Designing a minibinder for a Bosea DUF6894 domain

The starting design is a 73-residue minibinder against a DUF6894 domain-containing protein from Bosea.

Target: MPRFFITSDDGNGAVSHDGPVEFPDRNTATRDAQSSLADVAREKLPGVRRFKSSVKVDDEAGDEVYRASLEFKGQTGAEIRMAADESSDEADRAADDVAASLRSKPS

Starting design: QDVWEELEEFLKRVELNGGQEIEASPASSDDAEAVADFLVEWAESMLQQGLKKGSLIVRFEDGDTISLTVSVN

Co-folded model of the target and the binder:
């Protein structure tokens, strides 16, 4: 069976498995990585309001087979209003103004 | 109120086209933890179906928001 290295990062630093993991093929390794990414999110919620996690799958040759990330953000209405005031210059510049208008104005 | 039924209706409308933003208006942020679980299950399903990029944003009537973004490299 082919072997794969799986590295995950839950926002507190990357964690690699101690060694390769055997799967029948890369699609199966990829599905396992996708489930692990979701499991990290399930474990962190509801305890955190924000996190970003990622997973990476490499084959035995060291070639990257798959990489994905998942970012969760929760904001209170007060935080949204404060961020809109402070970042009216930066947010308009950094994120396209179309995305901001689709979000609806804070109350 | 059944925020889960509202989310299920919205999720049924999300296709594998990616990039859609879906807005729902649950009554309070007390539902935010349950909504977050639903968003994670949505993200896992979309990743398994081959979604490369997408996000969902939920805005509650009390002004709070949560969002979940997936990216595949």
């Amino acid at each position: 069976m082919p072997r794969f290295f799986i590295t995950s990062d839950d926002g507190n630093g990357a964690v690699s498995h101690d060694g390769p993991v055997e799967f029948p093929d890369r699609n199966t390794a990829t599905r396992d990585a996708q489930s692990s990414l979701a499991d990290v999110a399930r474990e962190k919620l509801p305890g955190v309001r924000r996190f970003k996690s990622s997973v990476k799958v490499d084959d035995e040759a060291g070639d990257e087979v798959y990489r994905a990330s998942l970012e969760f953000k929760g904001q209170t209405g007060a935080e949204i209003r404060m961020a809109a005031d402070e970042s009216s210059d930066e947010a308009d510049r950094a994120a396209d103004d179309v995305a901001a208008s689709l979000r609806s104005k804070p109350s | 109120q059944d925020v889960w039924e509202e989310l299920e209706e919205f999720l049924k409308r999300v296709e594998l086209n990616g990039g859609q933003e879906i807005e729902a208006s649950p009554a309070s942020s007390d539902d935010a933890e349950a909504v977050a679980d639903f968003l994670v299950e949505w993200a896992e399903s979309m990743l398994q179906q081959g979604l490369k990029k997408g996000s969902l944003i939920v805005r509650f009537e009390d002004g709070d928001t949560i969002s979940l973004t997936v990216s595949v490299n």

The binder's third strand pairs with the target strand spanning R67 to Q75, while its second helix rests on the target helix bearing Q34, A38 and R42. All structures and changes in binding here come from computation, not measurement. Substitutions are in the binder, and each design is built on and compared with the incumbent, the best so far.

1. Problem: Does L47T/T65Q/V70M strengthen, weaken or preserve binding? Solution: It weakens it greatly, by this estimate. No reliable pose emerges. Binder L47 lay against target Q34 and T65 against target I80; a shorter residue at 47 or an unbranched one at 65 may fit poorly.

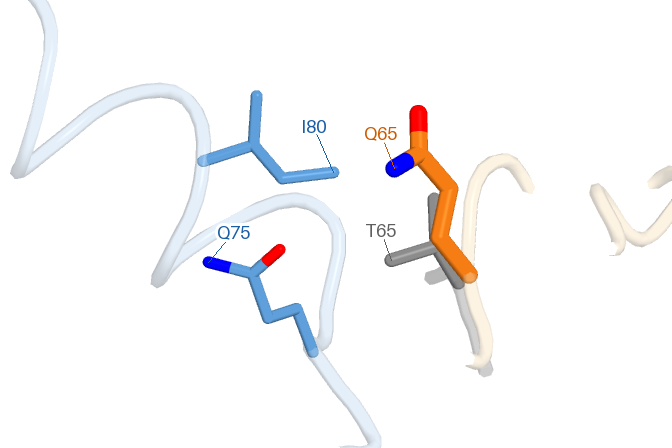
T65Q beside target Q75 and I80, with the old side chain gray, the new one orange and target residues blue. Only one of the repeated predictions is pictured each time, with dashes for its possible hydrogen bonds; the text goes by what most predictions agree on, which may be fewer bonds.

2. Problem: Only improved binders qualify. Does E23Q/E44L/T65I? Solution: No; predicted binding is about flat. Binder 44 trades its hydrogen bond to target S35 and salt bridge to R42 for packing on Q34, perhaps an even exchange. Binder I65 keeps its backbone pairing but loses target I80.

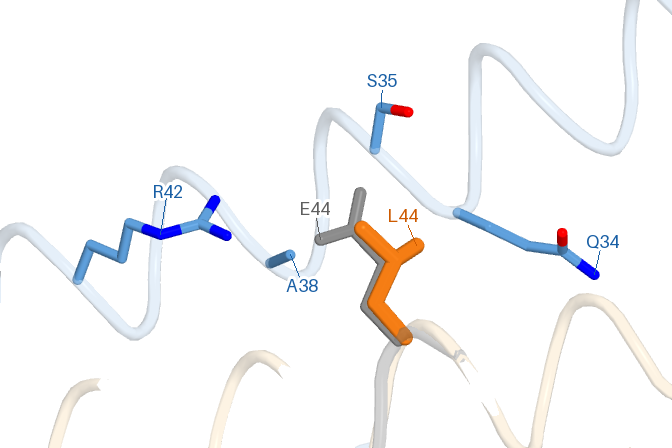
E44L with target Q34, S35, A38 and R42.

3. Problem: Predict the consequence of E23V/A36I/L47F for target engagement. Solution: Probably weaker engagement. The binder finds no dependable placement. Its A36 and L47 touched target F72 and Q34, and enlarging both might crowd the helix face.

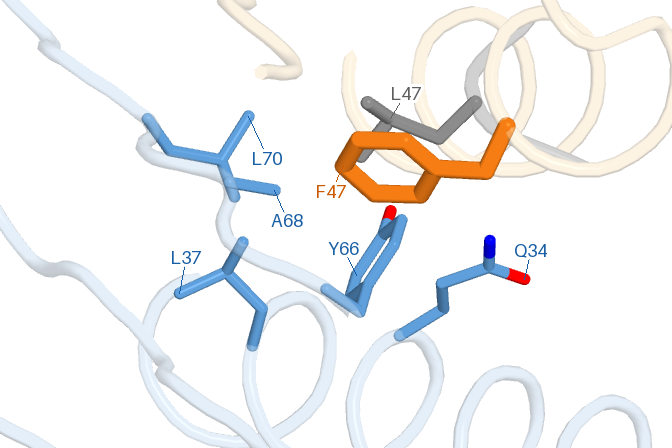
L47F with target Q34, L37, Y66, A68 and L70.

4. Problem: How does E44L/Q48N/I66L compare with the incumbent? Solution: It probably matches it. Binder L44 again replaces polar bonds with packing, the shorter N48 only grazes target Q34, and L66 still meets target F72. The salt bridge appears replaceable.

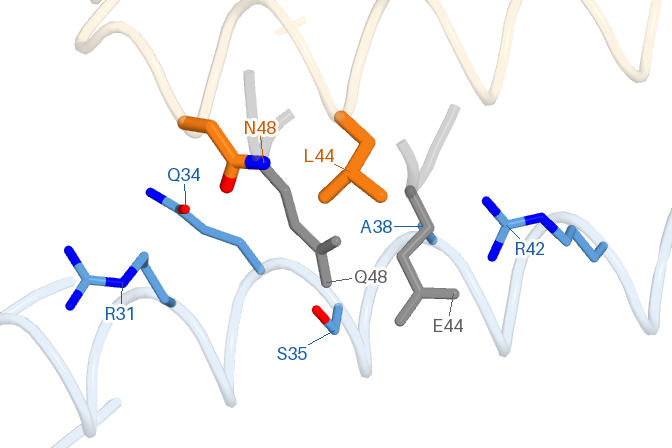
E44L and Q48N with target R31, Q34, S35, A38 and R42.

5. Problem: What is your estimate for E33R/L68Q/N73A? Solution: Predicted binding weakens. Binder R33 bonds to the target backbone at R42 and L45, but the pose shifts. Binder Q68 loses target L70, A73 loses its pairing with target R67, and E44 loses its polar bonds. A polar amide may suit the greasy patch under 68 poorly.

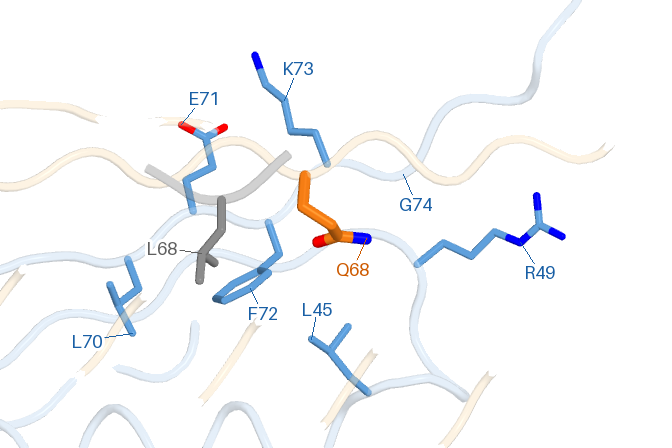
L68Q with target L45, R49 and L70 through G74.

6. Problem: Does A36L/T65V/S71R qualify as an improvement? Solution: Yes; predicted binding rises, and this becomes the incumbent. Binder L36 reaches target P46 as well as F72. Binder V65 keeps threonine's shape and contacts while offering target I80 a wholly nonpolar neighbor, and R71 retains the backbone pairing. Better hydrophobic packing is plausible, though no single substitution can be credited.

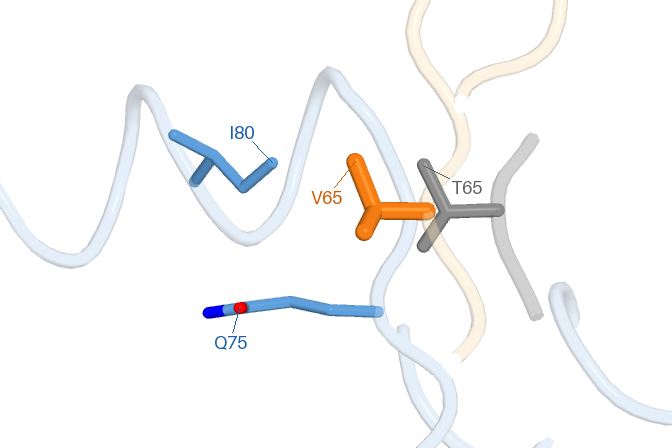
T65V with target Q75 and I80, the old binder overlaid on the new pose.

7. Problem: Predict how E44Q/T69K/N73K affects engagement. Solution: Probably far weaker engagement. No trustworthy pose remains. Binder T69 and N73 paired with target E71 and R67. Leucine was tolerated at 44, so the lost salt bridge seems an insufficient explanation; the lysines may disturb strand pairing.

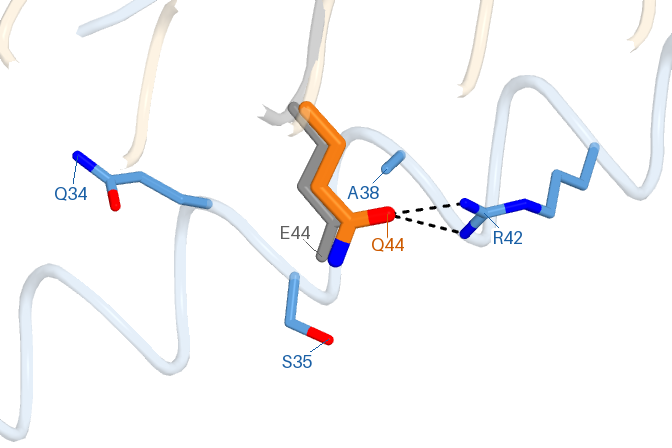
E44Q with target Q34, S35, A38 and R42.

8. Problem: Evaluate S29T/V40I/A43M against the incumbent. Solution: It probably underperforms. Binder I40 keeps valine's partners, target A38, A41 and R42, while M43 adds packing on A38 and T29 stays clear. The contacts do not explain the decline, though extra bulk between the helices might.

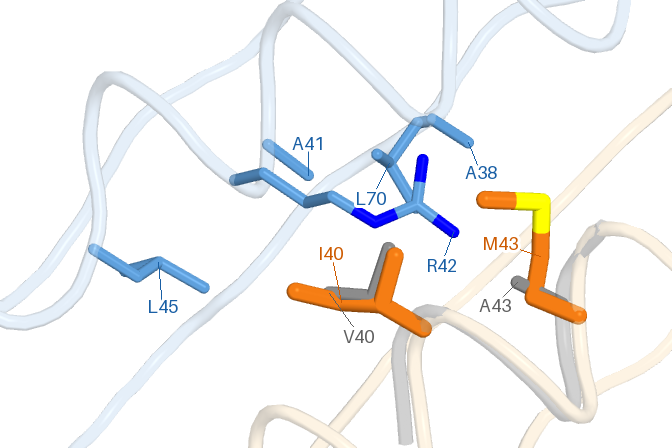
V40I and A43M with target A38, A41, R42, L45 and L70.

9. Problem: Would F60Y/S67T strengthen, weaken or preserve binding? Solution: Preserve it, by this estimate. Binder 60 has no lasting target contact either way, and 67 holds target K73 through backbone atoms, which threonine supplies as serine does.

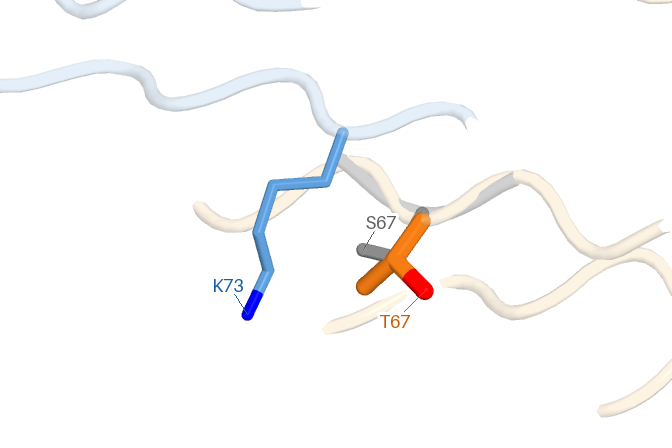
S67T with target K73.

10. Problem: Is E44W/D64Q/S67M worth keeping? Solution: No; predicted binding falls sharply. No convincing complex forms. Tryptophan may be too large beside target A38, and glutamine may not reproduce binder D64's hydrogen bond to the backbone of target G77.

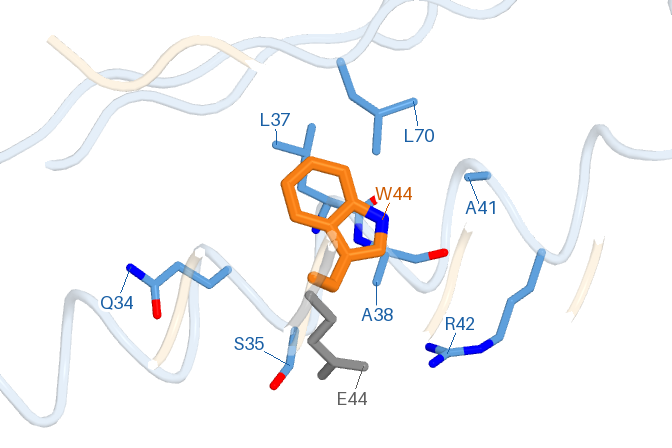
E44W, overlaid on the earlier pose, with target Q34, S35, L37, A38, A41, R42 and L70.

11. Problem: What does Q1S/R71N/V72S do to engagement? Solution: It probably strengthens it, making this the incumbent. Binder N71 stays paired with target S69, and S72 touches target A68 as well as Y66. The unchanged binder N73 gains hydrogen bonds to target E64 and the R67 backbone, although binder L68 loses target L70. Smaller side chains may let the strand's end settle closer.

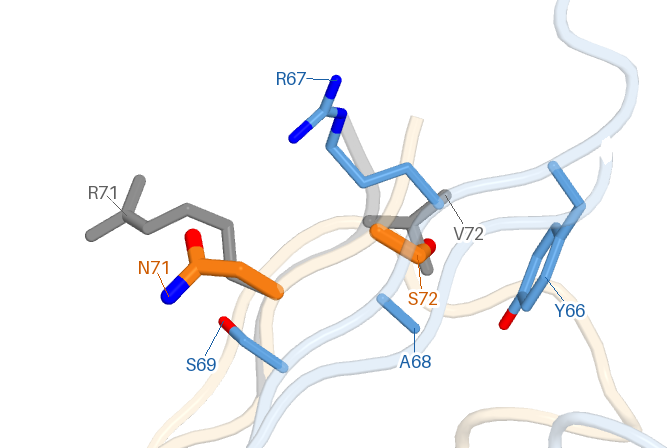
V72S and R71N with target Y66, R67, A68 and S69.

12. Problem: How does V40P/D64Y/S72L measure up? Solution: It probably falls far below the incumbent. The binder has no credible pose. Proline may distort the helix where binder V40 met target A38, A41 and R42, while the other substitutions put bulk beside target G77 and A68.

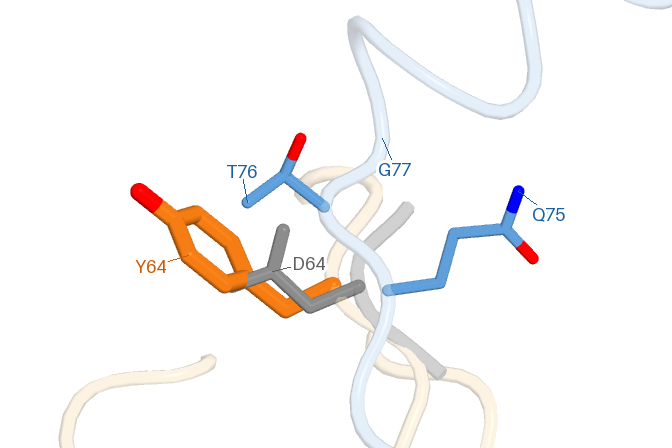
D64Y, overlaid on the earlier pose, with target Q75, T76 and G77.

13. Problem: Estimate the effect of V40P/D64L/N71P. Solution: Predicted binding weakens greatly. Again the placement is unresolved. Proline lacks a backbone NH, so it could disrupt both the helix and binder 71's pairing with target S69. Leucine cannot make a side-chain hydrogen bond to target G77.

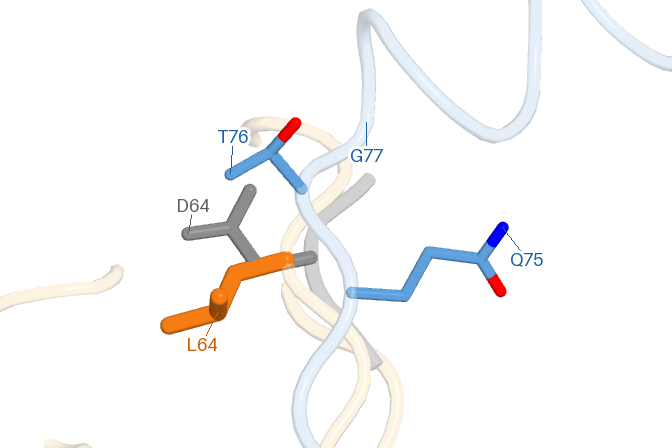
D64L, overlaid on the earlier pose, with target Q75, T76 and G77.

14. Problem: Does Q48R/S67T/N71T earn a place? Solution: No; predicted binding is roughly unchanged. Binder R48 gains hydrogen bonds to target S35 and the R31 backbone, but repulsion from R31's positive charge may offset them. Both threonines preserve strand pairing.

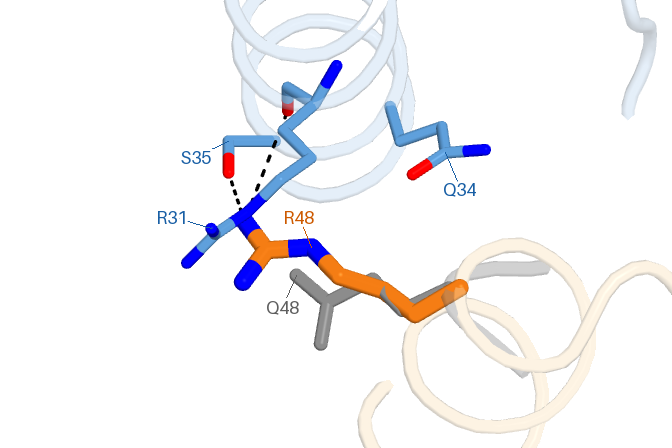
Q48R with target R31, Q34 and S35.

15. Problem: Predict engagement after E33D/E44T/L47A. Solution: Probably much weaker. No pose can be trusted. Binder E44 and L47 covered target A38 and Q34, and shortening both may leave that surface unsupported. Binder E33 only brushed the target.

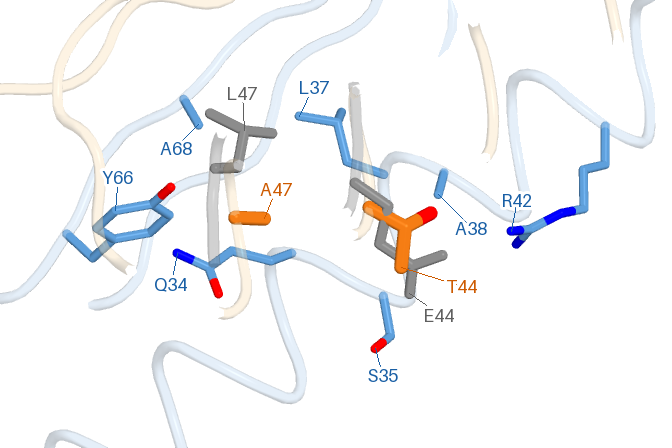
L47A and E44T, overlaid on the earlier pose, with target Q34, S35, L37, A38, R42, Y66 and A68.

16. Problem: Compare A34E/D62N/I66H with the incumbent. Solution: It probably performs about equally. Binder H66 keeps target F72 and adds G74, while positions 34 and 62 remain peripheral. Position 66 apparently accepts a polar side chain.

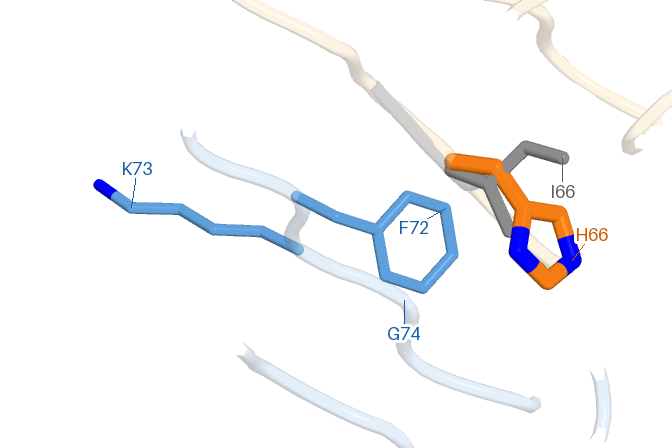
I66H with target F72, K73 and G74.

17. Problem: Does A32R/I66D strengthen, weaken or preserve binding? Solution: It strengthens it, by this estimate, and becomes the incumbent. Binder D66 touches target F72 as isoleucine did, and R32, in place of an alanine with no lasting contact, approaches the like-charged target R49. These contacts leave the gain unexplained.

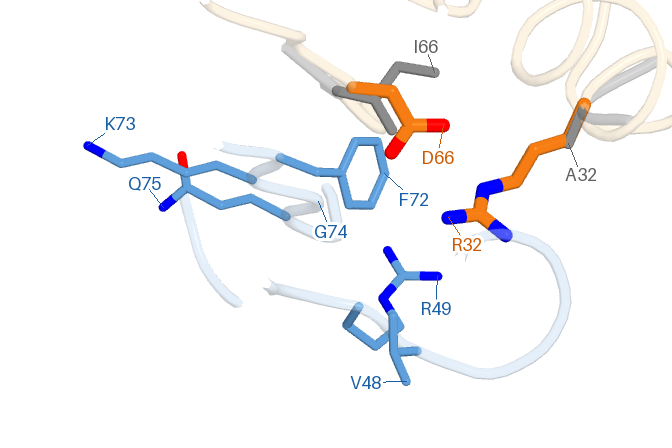
I66D and A32R with target V48, R49 and F72 through Q75.

18. Problem: Does V40L/L47F/V70L make the cut? Solution: No; predicted binding drops. Binder F47 adds packing on target L37, A68 and L70, but L40 loses target A38 and binder L70 barely reaches the target's L70. Larger side chains may spoil the close fit of the two valines.

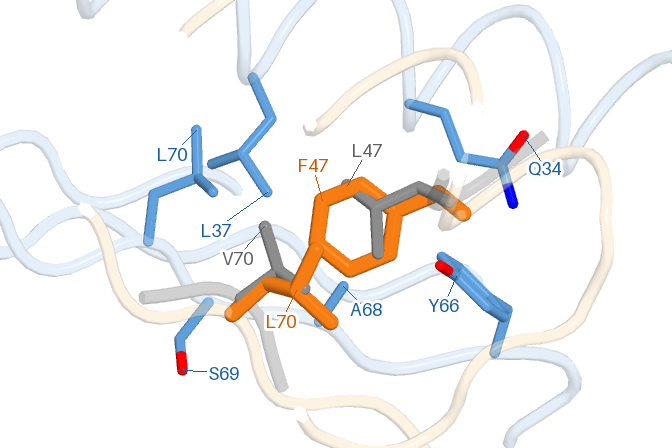
L47F and V70L with target Q34, L37, Y66, A68, S69 and L70.

Design 17 is the best overall, with a confidently modelled interface and much better predicted binding than the start. It carries Q1S/A32R/A36L/T65V/I66D/S71N/V72S.

Final design: SDVWEELEEFLKRVELNGGQEIEASPASSDDREAVLDFLVEWAESMLQQGLKKGSLIVRFEDGDVDSLTVNSN

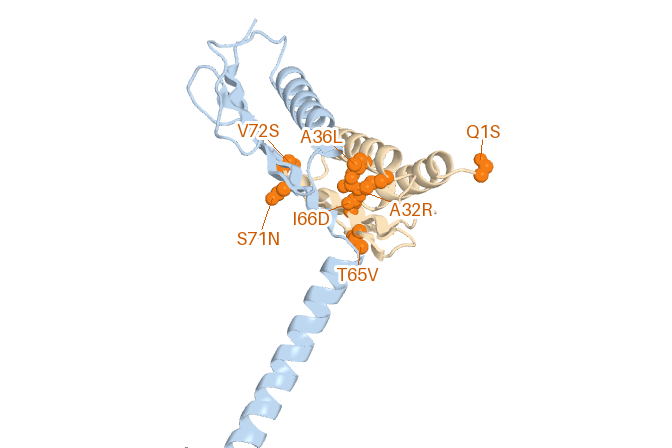
The final complex, with the target pale blue, the binder pale orange and side chains that differ from the start as orange spheres.

The predictions favor a binder that pairs its strand with the target's and packs a helix alongside. Binder positions 65, 67, 69, 71 and 73 supply the backbone bonds. The favored strand has valine at 65 against target I80, leucine at 68 against F72, valine at 70 against L70, and a small serine at 72 beside Y66 and A68. Binder D64 and N73 secure its ends, and every design replacing either fares worse. Positions 66 and 71 accept varied side chains.

On the helix, the predictions favor medium-sized hydrophobic residues: leucine at 36 against target L45 and F72, valine at 40 against A38, A41 and R42, and leucine at 47 against Q34. Position 44 takes glutamate, bonded to target S35 and R42, or leucine, and binder Q48 bonds to target R31. The predictions disfavor prolines in the helix or strand, extra bulk at 40 or 70, and larger or smaller residues at 47. Because substitutions always come in groups, these preferences are inferred from combinations.